# Antibody Fv replacements against an Arm DNA-binding domain-containing protein

Target, from Bacteroidaceae: MKTNRSTFSILFYPNTSKIKKSGACPIVGRITVDGKNTTFSTGLEIMPDDWDNQTGTAKGQSKESVTINKQIEKLRNEISSHYNNMVQ

Starting Fv, numbered sequentially along each chain: VH: EVQLVESGGGLVQPGGSLRLSCAASGFTLSDYLMSWVRQAPGKGLEWVSLIDFRGKTYYADSVKGRFIISRDNSKNTLYLQMNSLRAEDTAVYYCARVGDNYGMDVWGQGTTVTVSS VL: DIQLTQSPSFLSASVGDRVTITCRASQGILDDLAWYQQKPGKAPKLLIYGASNLESGVPSRFSGSGSGTEFKLTISSLQPEDFATYYCQQFFGQFPRTFGQGTRLEIK

This is the structural model for those sequences.
Amino acid sequence: MKTNRSTFSILFYPNTSKIKKSGACPIVGRITVDGKNTTFSTGLEIMPDDWDNQTGTAKGQSKESVTINKQIEKLRNEISSHYNNMVQ
Amino acid sequence: EVQLVESGGGLVQPGGSLRLSCAASGFTLSDYLMSWVRQAPGKGLEWVSLIDFRGKTYYADSVKGRFIISRDNSKNTLYLQMNSLRAEDTAVYYCARVGDNYGMDVWGQGTTVTVSS
Amino acid sequence: DIQLTQSPSFLSASVGDRVTITCRASQGILDDLAWYQQKPGKAPKLLIYGASNLESGVPSRFSGSGSGTEFKLTISSLQPEDFATYYCQQFFGQFPRTFGQGTRLEIK
């Protein structure tokens, strides 16, 4: 990684406009690079009441919440790795 | 036959109230996201409110705190209670069913609300 | 809030013409976009869902394309009954579900 000329961030949040009959919503990600954003599907879903908007993570210490948060962190690491390779 | 029929529109003074009804037939109302959409004279469509499968409600900022969406599953009917009405609330009000593909696939004919002195 | 901007706002065309209406979102919305047709004095009618899927009963001359931030509605051979106003609507993210400002299509 030779230079840090780009800005980069990732945000995760539930797509509450696509609430399902179960009450769950798909979790989407937004990548912002140099002020331009792209969105993607994570393949995960969560009940909106179980989401913490301030932290961008699932609430609590349930097995479901811990699993979702591990999977979100896995996605974050994979995407960050791809970005770091691109800026070389 | 799948149908939505709105009623309850009319002329009301500013600060007044109206309750709109939307009778659904040919489907069970609680199986779908249900929404109100309005259209001011000569203007475009504006999303107003939605009630989800479990009864959680959502509102446009322009109506939040004044309008209340609800449903009565035993009557298969959606309601919009409109309080503290303003001139800018003058519109045709449509109820709409949100399909499984999230498009609004069934619309009523609309009911007209006029807020005027 | 996600803003949708349609272009053009007004379009005049002849029967048989190919017509394209563009909807641009203020942020990426995947393919979470629908198109509606509204004739004067009537309720809107769903044409396209998921950016490109034709609703049942809609003539095959209508098609949708695009993803992310730019979407198009195309009428391949304009018919007299296609005189209407067309709206895009997004269903991405949190509420509200916003509509574009509309495109009024008039037949010459």
């Amino acid at each position: 990684m030779k230079t840090n000329r780009s800005t980069f961030s990732i945000l995760f949040y539930p797509n509450t406009s696509k609430i399902k009959k179960s009450g769950a919503c798909p979790i989407v990600g937004r990548i912002t690079v140099d002020g331009k954003n792209t969105t993607f599907s994570t393949g995960l879903e969560i009940m909106p009441d179980d989401w913490d908007n301030q932290t961008g993570t699932a609430k609590g210490q349930s097995k479901e919440s811990v699993t979702i948060n591990k999977q979100i962190e896995k996605l974050r690491n994979e995407i960050s790795s791809h970005y770091n390779n691109m800026v070389q | 036959e799948v149908q939505l029929v709105e009623s309850g529109g009319g002329l009301v003074q500013p600060g007044g109230s109206l309750r709109l009804s939307c009778a659904a037939s040919g489907f069970t109302l609680s199986d779908y996201l249900m929404s109100w959409v309005r259209q001011a004279p000569g203007k475009g469509l504006e999303w107003v409110s939605l009630i989800d499968f479990r009864g959680k409600t959502y509102y446009a900022d322009s109506v939040k705190g004044r309008f209340i969406i609800s449903r009565d599953n035993s009557k298969n009917t959606l309601y919009l209670q409109m309080n503290s009405l303003r001139a800018e609330d003058t519109a045709v009000y449509y109820c709409a069913r949100v399909g499984d593909n999230y498009g609004m696939d069934v619309w009523g004919q609309g009911t007209t609300v006029t807020v005027s002195s | 809030d996600i803003q949708l901007t349609q272009s053009p706002s007004f379009l005049s065309a002849s029967v048989g013409d190919r017509v394209t209406i563009t909807c641009r979102a203020s942020q990426g919305i995947l393919d979470d976009l629908a198109w509606y047709q509204q004739k004067p004095g009537k309720a809107p009618k769903l044409l396209i869902y998921g950016a490109s899927n034709l609703e049942s009963g809609v003539p095959s001359r209508f098609s949708g394309s695009g993803s992310g931030t730019e979407f198009k509605l195309t009428i391949s051979s304009l018919q007299p009954e296609d005189f209407a106003t067309y709206y895009c609507q997004q269903f991405f993210g949190q509420f509200p579900r916003t509509f574009g400002q509309g495109t009024r299509l008039e037949i010459k």

All structures and binding outcomes here are computed predictions, not measurements.

## Mutant 1: VL p.Gln27Thr

VL Gln27, in CDR-L1, hydrogen-bonds to target Arg30. The replacement is predicted to benefit binding, and the mutant becomes the running best. Threonine keeps that bond and adds one to target Asn37, so a shorter polar side chain appears well placed between these strand residues.

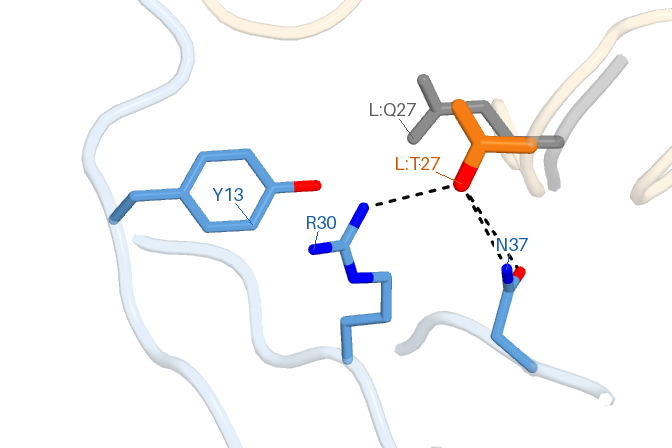
VL p.Gln27Thr beside target Tyr13, Arg30 and Asn37, with the old side chain gray, the new one orange and target residues blue. Only one of the repeated predictions is pictured each time, with dashes for its possible hydrogen bonds; the discussion ignores those that don't recur across predictions.

## Mutant 2: VL p.Phe91Asp

VL Phe91, in CDR-L3, packs against target Lys18. With aspartate, the binder likely ranks below the running best. A salt bridge to Lys18 forms, but VL Asp32 already pairs with that lysine, and a second carboxylate may not repay the cost of shedding water.

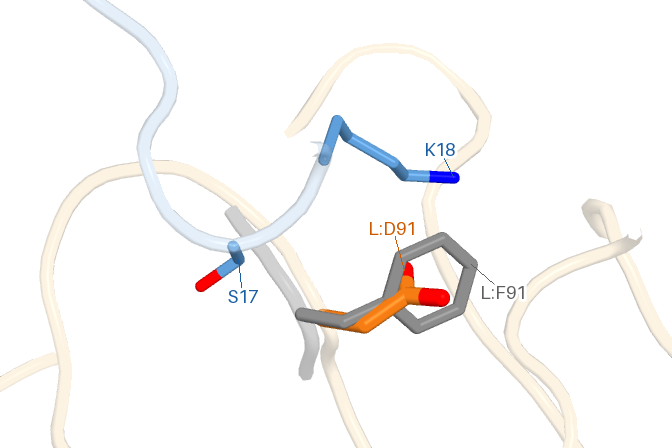
VL p.Phe91Asp with target Ser17 and Lys18.

## Mutant 3: VH p.Phe53Arg

VH Phe53, in CDR-H2, lies against target Lys20 and Lys21. After the replacement, the binder is expected to hold the target far more loosely than the running best does. Arginine bonds to the target Ile19 backbone and still touches Lys21, but loses Lys20. A positive charge probably sits poorly beside these lysines.

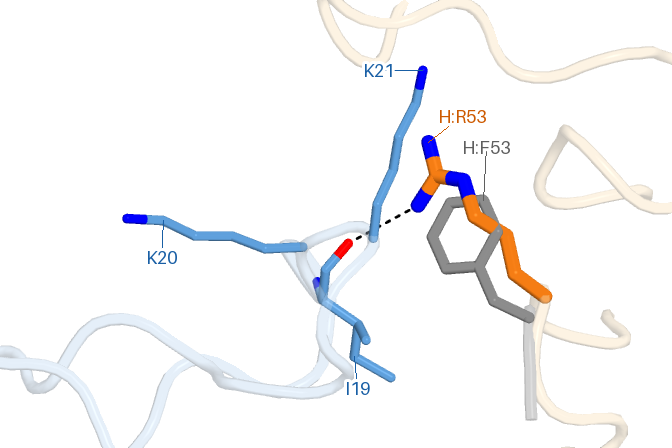
VH p.Phe53Arg with target Ile19, Lys20 and Lys21.

## Mutant 4: VL p.Asp32Ser

VL Asp32, in CDR-L1, hydrogen-bonds to target Asn15 and both packs against and forms a salt bridge with Lys18. Serine makes predicted binding much worse, and no reliable complex emerges. Short and neutral, it cannot supply the charge pairing that probably anchors this target loop.

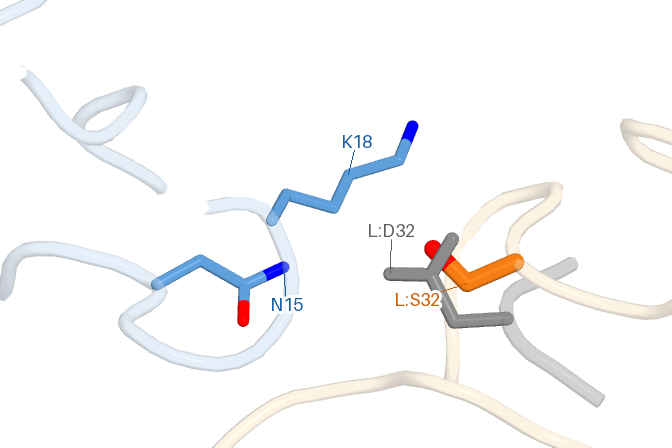
VL p.Asp32Ser with target Asn15 and Lys18.

## Mutant 5: VL p.Ile29Tyr

VL Ile29 only grazes target Thr39. The replacement is predicted to be very harmful to binding, and the mutant's placement is uncertain. The lost contact hardly explains this. Position 29 commonly points inward to support CDR-L1, so a bulky tyrosine may distort the loop.

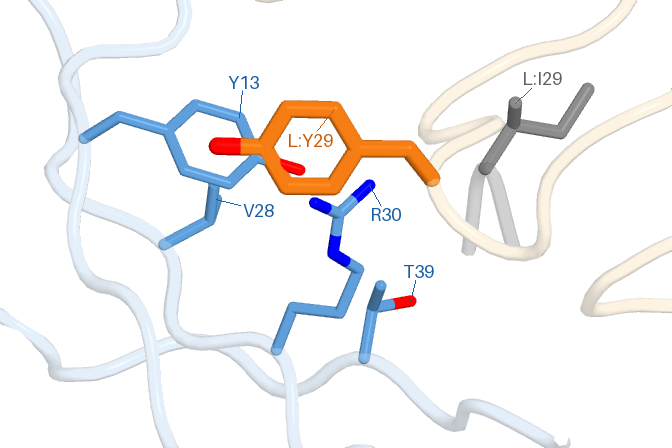
VL p.Ile29Tyr laid onto the earlier design's pose, with target Tyr13, Val28, Arg30 and Thr39.

## Mutant 6: VH p.Arg54Gln and VL p.Leu30Phe

VH Arg54, in CDR-H2, brushes target Gly23, while VL Leu30, in CDR-L1, packs against target Thr39 and Phe40. With both replacements, the binder likely ranks far below the running best. No dependable binding arrangement is found. Phenylalanine may crowd the target strand, but the loss of arginine could also contribute.

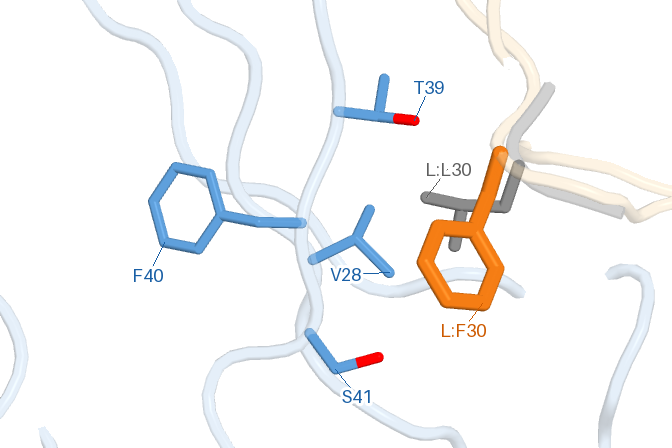
VL p.Leu30Phe with target Val28, Thr39, Phe40 and Ser41.

## Mutant 7: VH p.Tyr102Trp and VL p.Phe95Leu

VH Tyr102, in CDR-H3, packs against target Lys18 and hydrogen-bonds to the backbone of Lys18 and Ile19. VL Phe95, in CDR-L3, rests on target Ser17. The mutant's modelled hold is much looser than that of the running best.

Tryptophan packs against target Lys18 and Ile19 without the backbone bonds, while leucine contacts Thr16 and Ser17. The hydrogen bonds from VL Thr27 to target Arg30 and VL Asp32 to target Asn15 also disappear. Added packing seems a poor exchange for these bonds, though neither replacement is isolated.

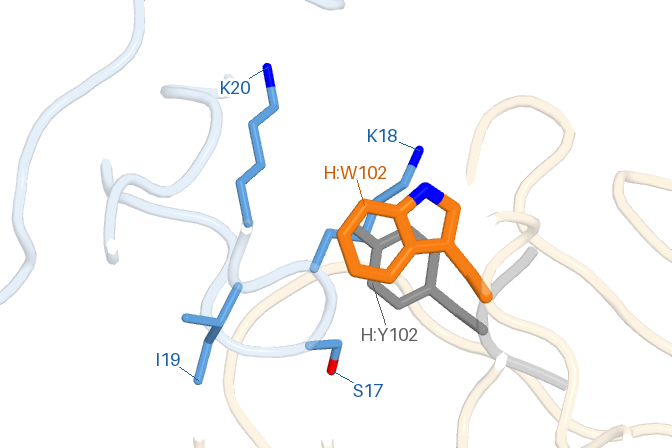
VH p.Tyr102Trp with target Ser17, Lys18, Ile19 and Lys20.

## Mutant 8: VL p.Phe92Asp

VL Phe92, in CDR-L3, covers target Tyr13, Val28 and Thr39. Aspartate makes computed binding far worse, leaving no trustworthy model of the complex. A small, charged group is probably ill suited to this largely nonpolar strand surface.

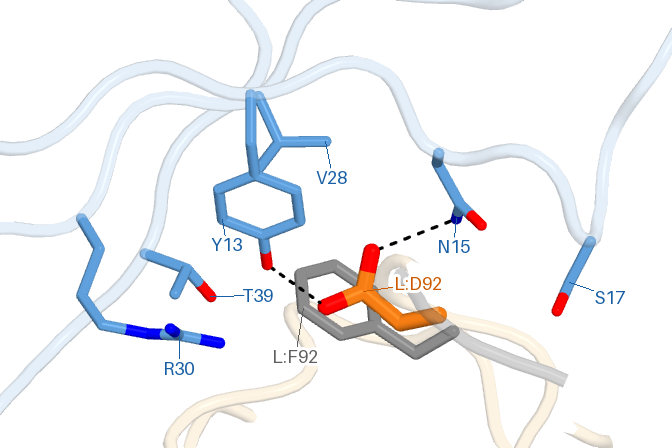
VL p.Phe92Asp with target Tyr13, Asn15, Ser17, Val28, Arg30 and Thr39.

## Mutant 9: VH p.Phe53Asp

VH Phe53 again starts against target Lys20 and Lys21. The predicted effect on binding is severely harmful, and the Fv finds no convincing position. Since both charges fare badly here, the lysines' hydrocarbon stems may favor a broad packing surface over a charged partner.

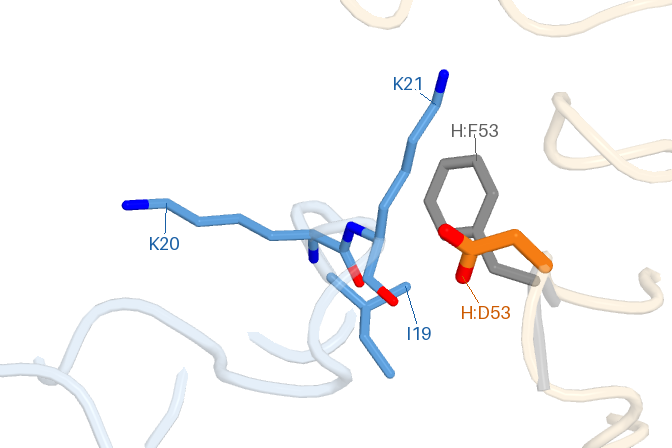
VH p.Phe53Asp laid onto the earlier design's pose, with target Ile19, Lys20 and Lys21.

## Mutant 10: VL p.Phe92His

VL Phe92 contacts target Tyr13, Val28 and Thr39. With histidine, the binder likely ranks above the running best and takes its place. The new ring gives up Thr39 but still packs against Tyr13 and Val28, and it hydrogen-bonds to Tyr13 and Asn15. Elsewhere, VL Leu30 reaches target Val28 and VH Arg54 bonds to the target Ser22 backbone. Unlike aspartate, histidine offers polarity while keeping an aromatic face, which plausibly explains the difference.

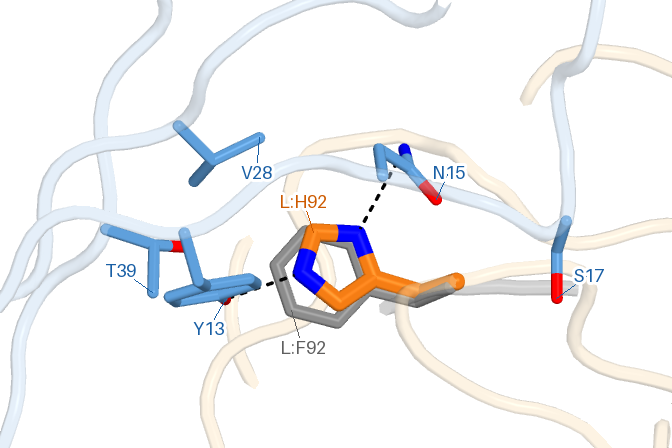
VL p.Phe92His with target Tyr13, Asn15, Ser17, Val28 and Thr39.

## Mutant 11: VH p.Phe53Leu and VL p.Gly28Ile

VH Phe53 packs against target Lys20 and Lys21, and the backbone of VL Gly28, in CDR-L1, bonds to target Asn37. After these replacements, the binder is predicted to grip far more loosely than the running best. Its orientation is unresolved. Leucine lacks a flat ring, and isoleucine may obstruct the close approach that glycine permits; either could be responsible.

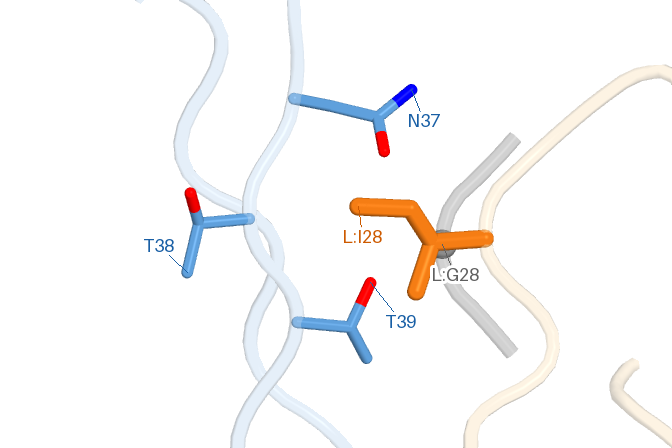
VL p.Gly28Ile with target Asn37, Thr38 and Thr39.

## Mutant 12: VL p.Leu30Thr and VL p.His92Thr

VL Leu30 packs against target Val28, Thr39 and Phe40, with a backbone bond to Thr39. VL His92 bonds to target Tyr13 and Asn15 and packs against Tyr13 and Val28. Together, the threonines make predicted binding much worse.

VL Thr30 keeps only target Phe40, while VL Thr92 touches target Thr39 and bonds to Asn15 through its backbone. New backbone bonds appear nearby, but VH Arg54, VL Thr27 and VL Asp32 lose hydrogen bonds. The smaller pair probably leaves target Tyr13 and Val28 poorly covered.

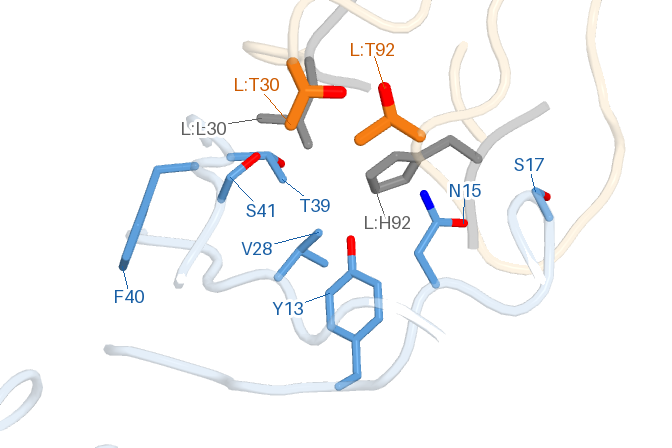
VL p.His92Thr and VL p.Leu30Thr with target Tyr13, Asn15, Val28, Thr39 and Phe40.

## Mutant 13: VH p.Phe53Tyr and VL p.Phe91Gly

VH Phe53 lies on target Lys20 and Lys21, and VL Phe91 on target Lys18. The pair is predicted to benefit binding, and both replacements enter the running best. Tyrosine keeps the lysine contacts and extends to target Ile19, whereas glycine only skims target Asn15, Ser17 and Lys18. Wider aromatic packing or extra room for the target loop could explain the gain. A ring at VL position 91 appears dispensable in this combination.

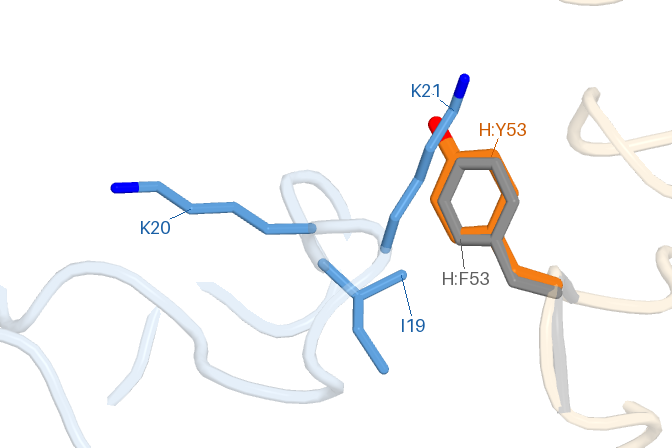
VH p.Phe53Tyr with target Ile19, Lys20 and Lys21.

## Mutant 14: VH p.Tyr102Arg and VL p.Gly91Ser

VH Tyr102 packs against target Lys18 and bonds to the Lys18 and Ile19 backbone, while VL Gly91 lightly contacts the same loop. With these replacements, the binder likely ranks well below the running best.

Arginine bonds to the backbone of target Ser17 and Ile19, serine bonds to Ser17, and VH Lys56 pairs with target Asp49. However, VL Asp32 loses its salt bridge to target Lys18, and VL Leu30 leaves target Val28 and Phe40. The added positive charge may disturb the lysine's site, although serine's share is unknown.

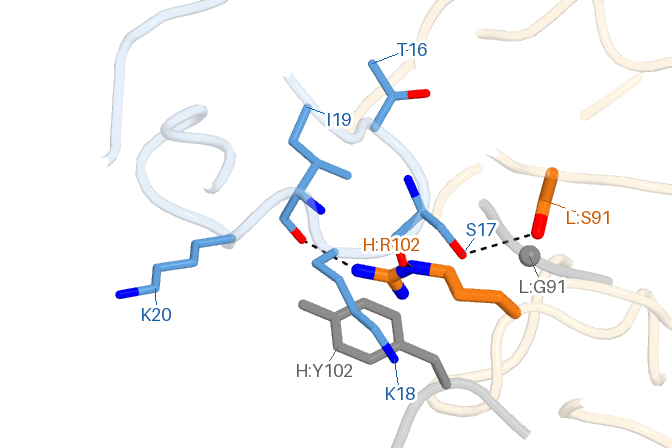
VH p.Tyr102Arg and VL p.Gly91Ser with target Thr16, Ser17, Lys18, Ile19 and Lys20.

## Mutant 15: VH p.Lys56Arg

VH Lys56, in CDR-H2, makes marginal contact with Asp49 in a target helix. After the replacement, the binder is expected to hold on more loosely than the running best. Yet arginine forms a salt bridge with Asp49, packs against target Pro48 and bonds to the target Gly23 backbone. These added contacts do not explain the decline.

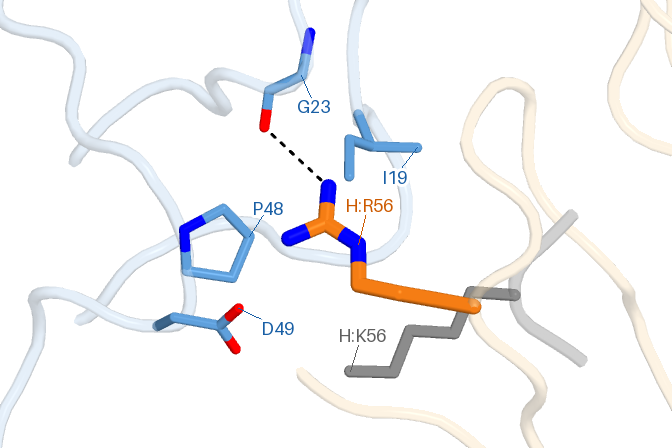
VH p.Lys56Arg with target Ile19, Gly23, Pro48 and Asp49.

## Mutant 16: VH p.Tyr102Gly and VL p.Leu30Ile

VH Tyr102 engages target Lys18 and Ile19, and VL Leu30 spans target Val28, Thr39 and Phe40. The two replacements make modelled binding far worse. Glycine has no persistent target contact, isoleucine packs only against Thr39, and VL Thr27 loses its bond to target Asn37. New polar contacts, including one from VH Lys56 to target Asp49, apparently cannot offset thinner packing at both sites.

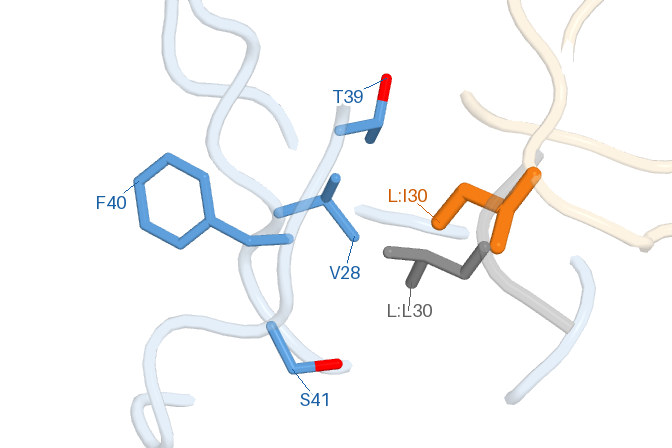
VL p.Leu30Ile with target Val28, Thr39, Phe40 and Ser41.

## Mutant 17: VH p.Asp31Asn and VL p.Arg97Trp

VH Asp31, in CDR-H1, grazes target Lys21, and VL Arg97, in CDR-L3, bonds to the target Ser17 backbone. For predicted binding, the pair is beneficial, and both are kept. Asparagine remains peripheral, whereas tryptophan both bonds to and packs against Ser17. The VL His92 backbone also gains a bond to that serine. A closer fit there is a plausible cause, but neither replacement is tested alone.

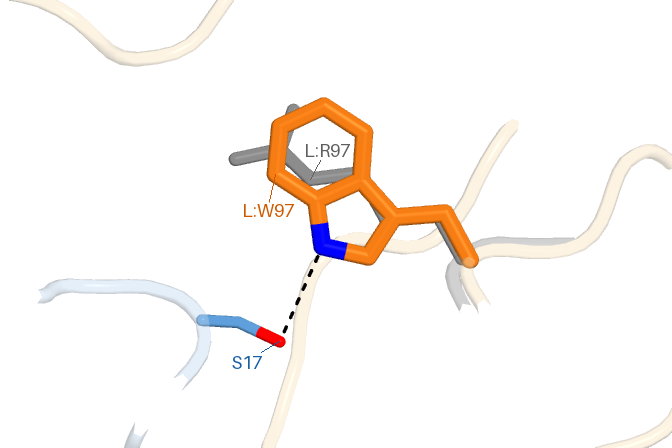
VL p.Arg97Trp with target Ser17.

## The resulting design

Mutant 17 is the overall best, with a confidently modelled interface and far better predicted binding than the starting Fv. It carries VH p.Asp31Asn and p.Phe53Tyr, with VL p.Gln27Thr, p.Phe91Gly, p.Phe92His and p.Arg97Trp.

Final Fv: VH: EVQLVESGGGLVQPGGSLRLSCAASGFTLSNYLMSWVRQAPGKGLEWVSLIDYRGKTYYADSVKGRFIISRDNSKNTLYLQMNSLRAEDTAVYYCARVGDNYGMDVWGQGTTVTVSS VL: DIQLTQSPSFLSASVGDRVTITCRASTGILDDLAWYQQKPGKAPKLLIYGASNLESGVPSRFSGSGSGTEFKLTISSLQPEDFATYYCQQGHGQFPWTFGQGTRLEIK

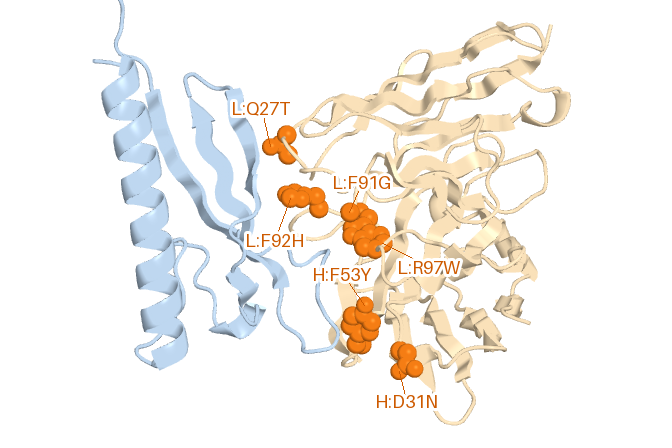
The final complex, with the target pale blue, the binder pale orange and side chains that differ from the start as orange spheres.

## What the predictions favor

Along the target loop from Asn15 to Gly23, the predictions favor aromatic packing combined with hydrogen bonds. Target Lys18 is held by the carboxylate of VL Asp32 and by VH Tyr102, while Ile19, Lys20 and Lys21 suit an uncharged ring at VH position 53. Target Ser17 meets VL Trp97 and the backbone of VL Gly93.

On the target strands, they favor a polar ring, VL His92, over Tyr13 and Val28, and a short polar side chain, VL Thr27, beside Arg30 and Asn37. VL Gly28, VL Leu30 and VH Tyr102 seem worth keeping, though their replacements are all tested in pairs.

They disfavor either charge at VH position 53, aspartate at VL positions 91 and 92, tyrosine at VL position 29, arginine at VH position 56 and loss of VL Asp32. An extra salt bridge does not by itself improve predicted binding to this target.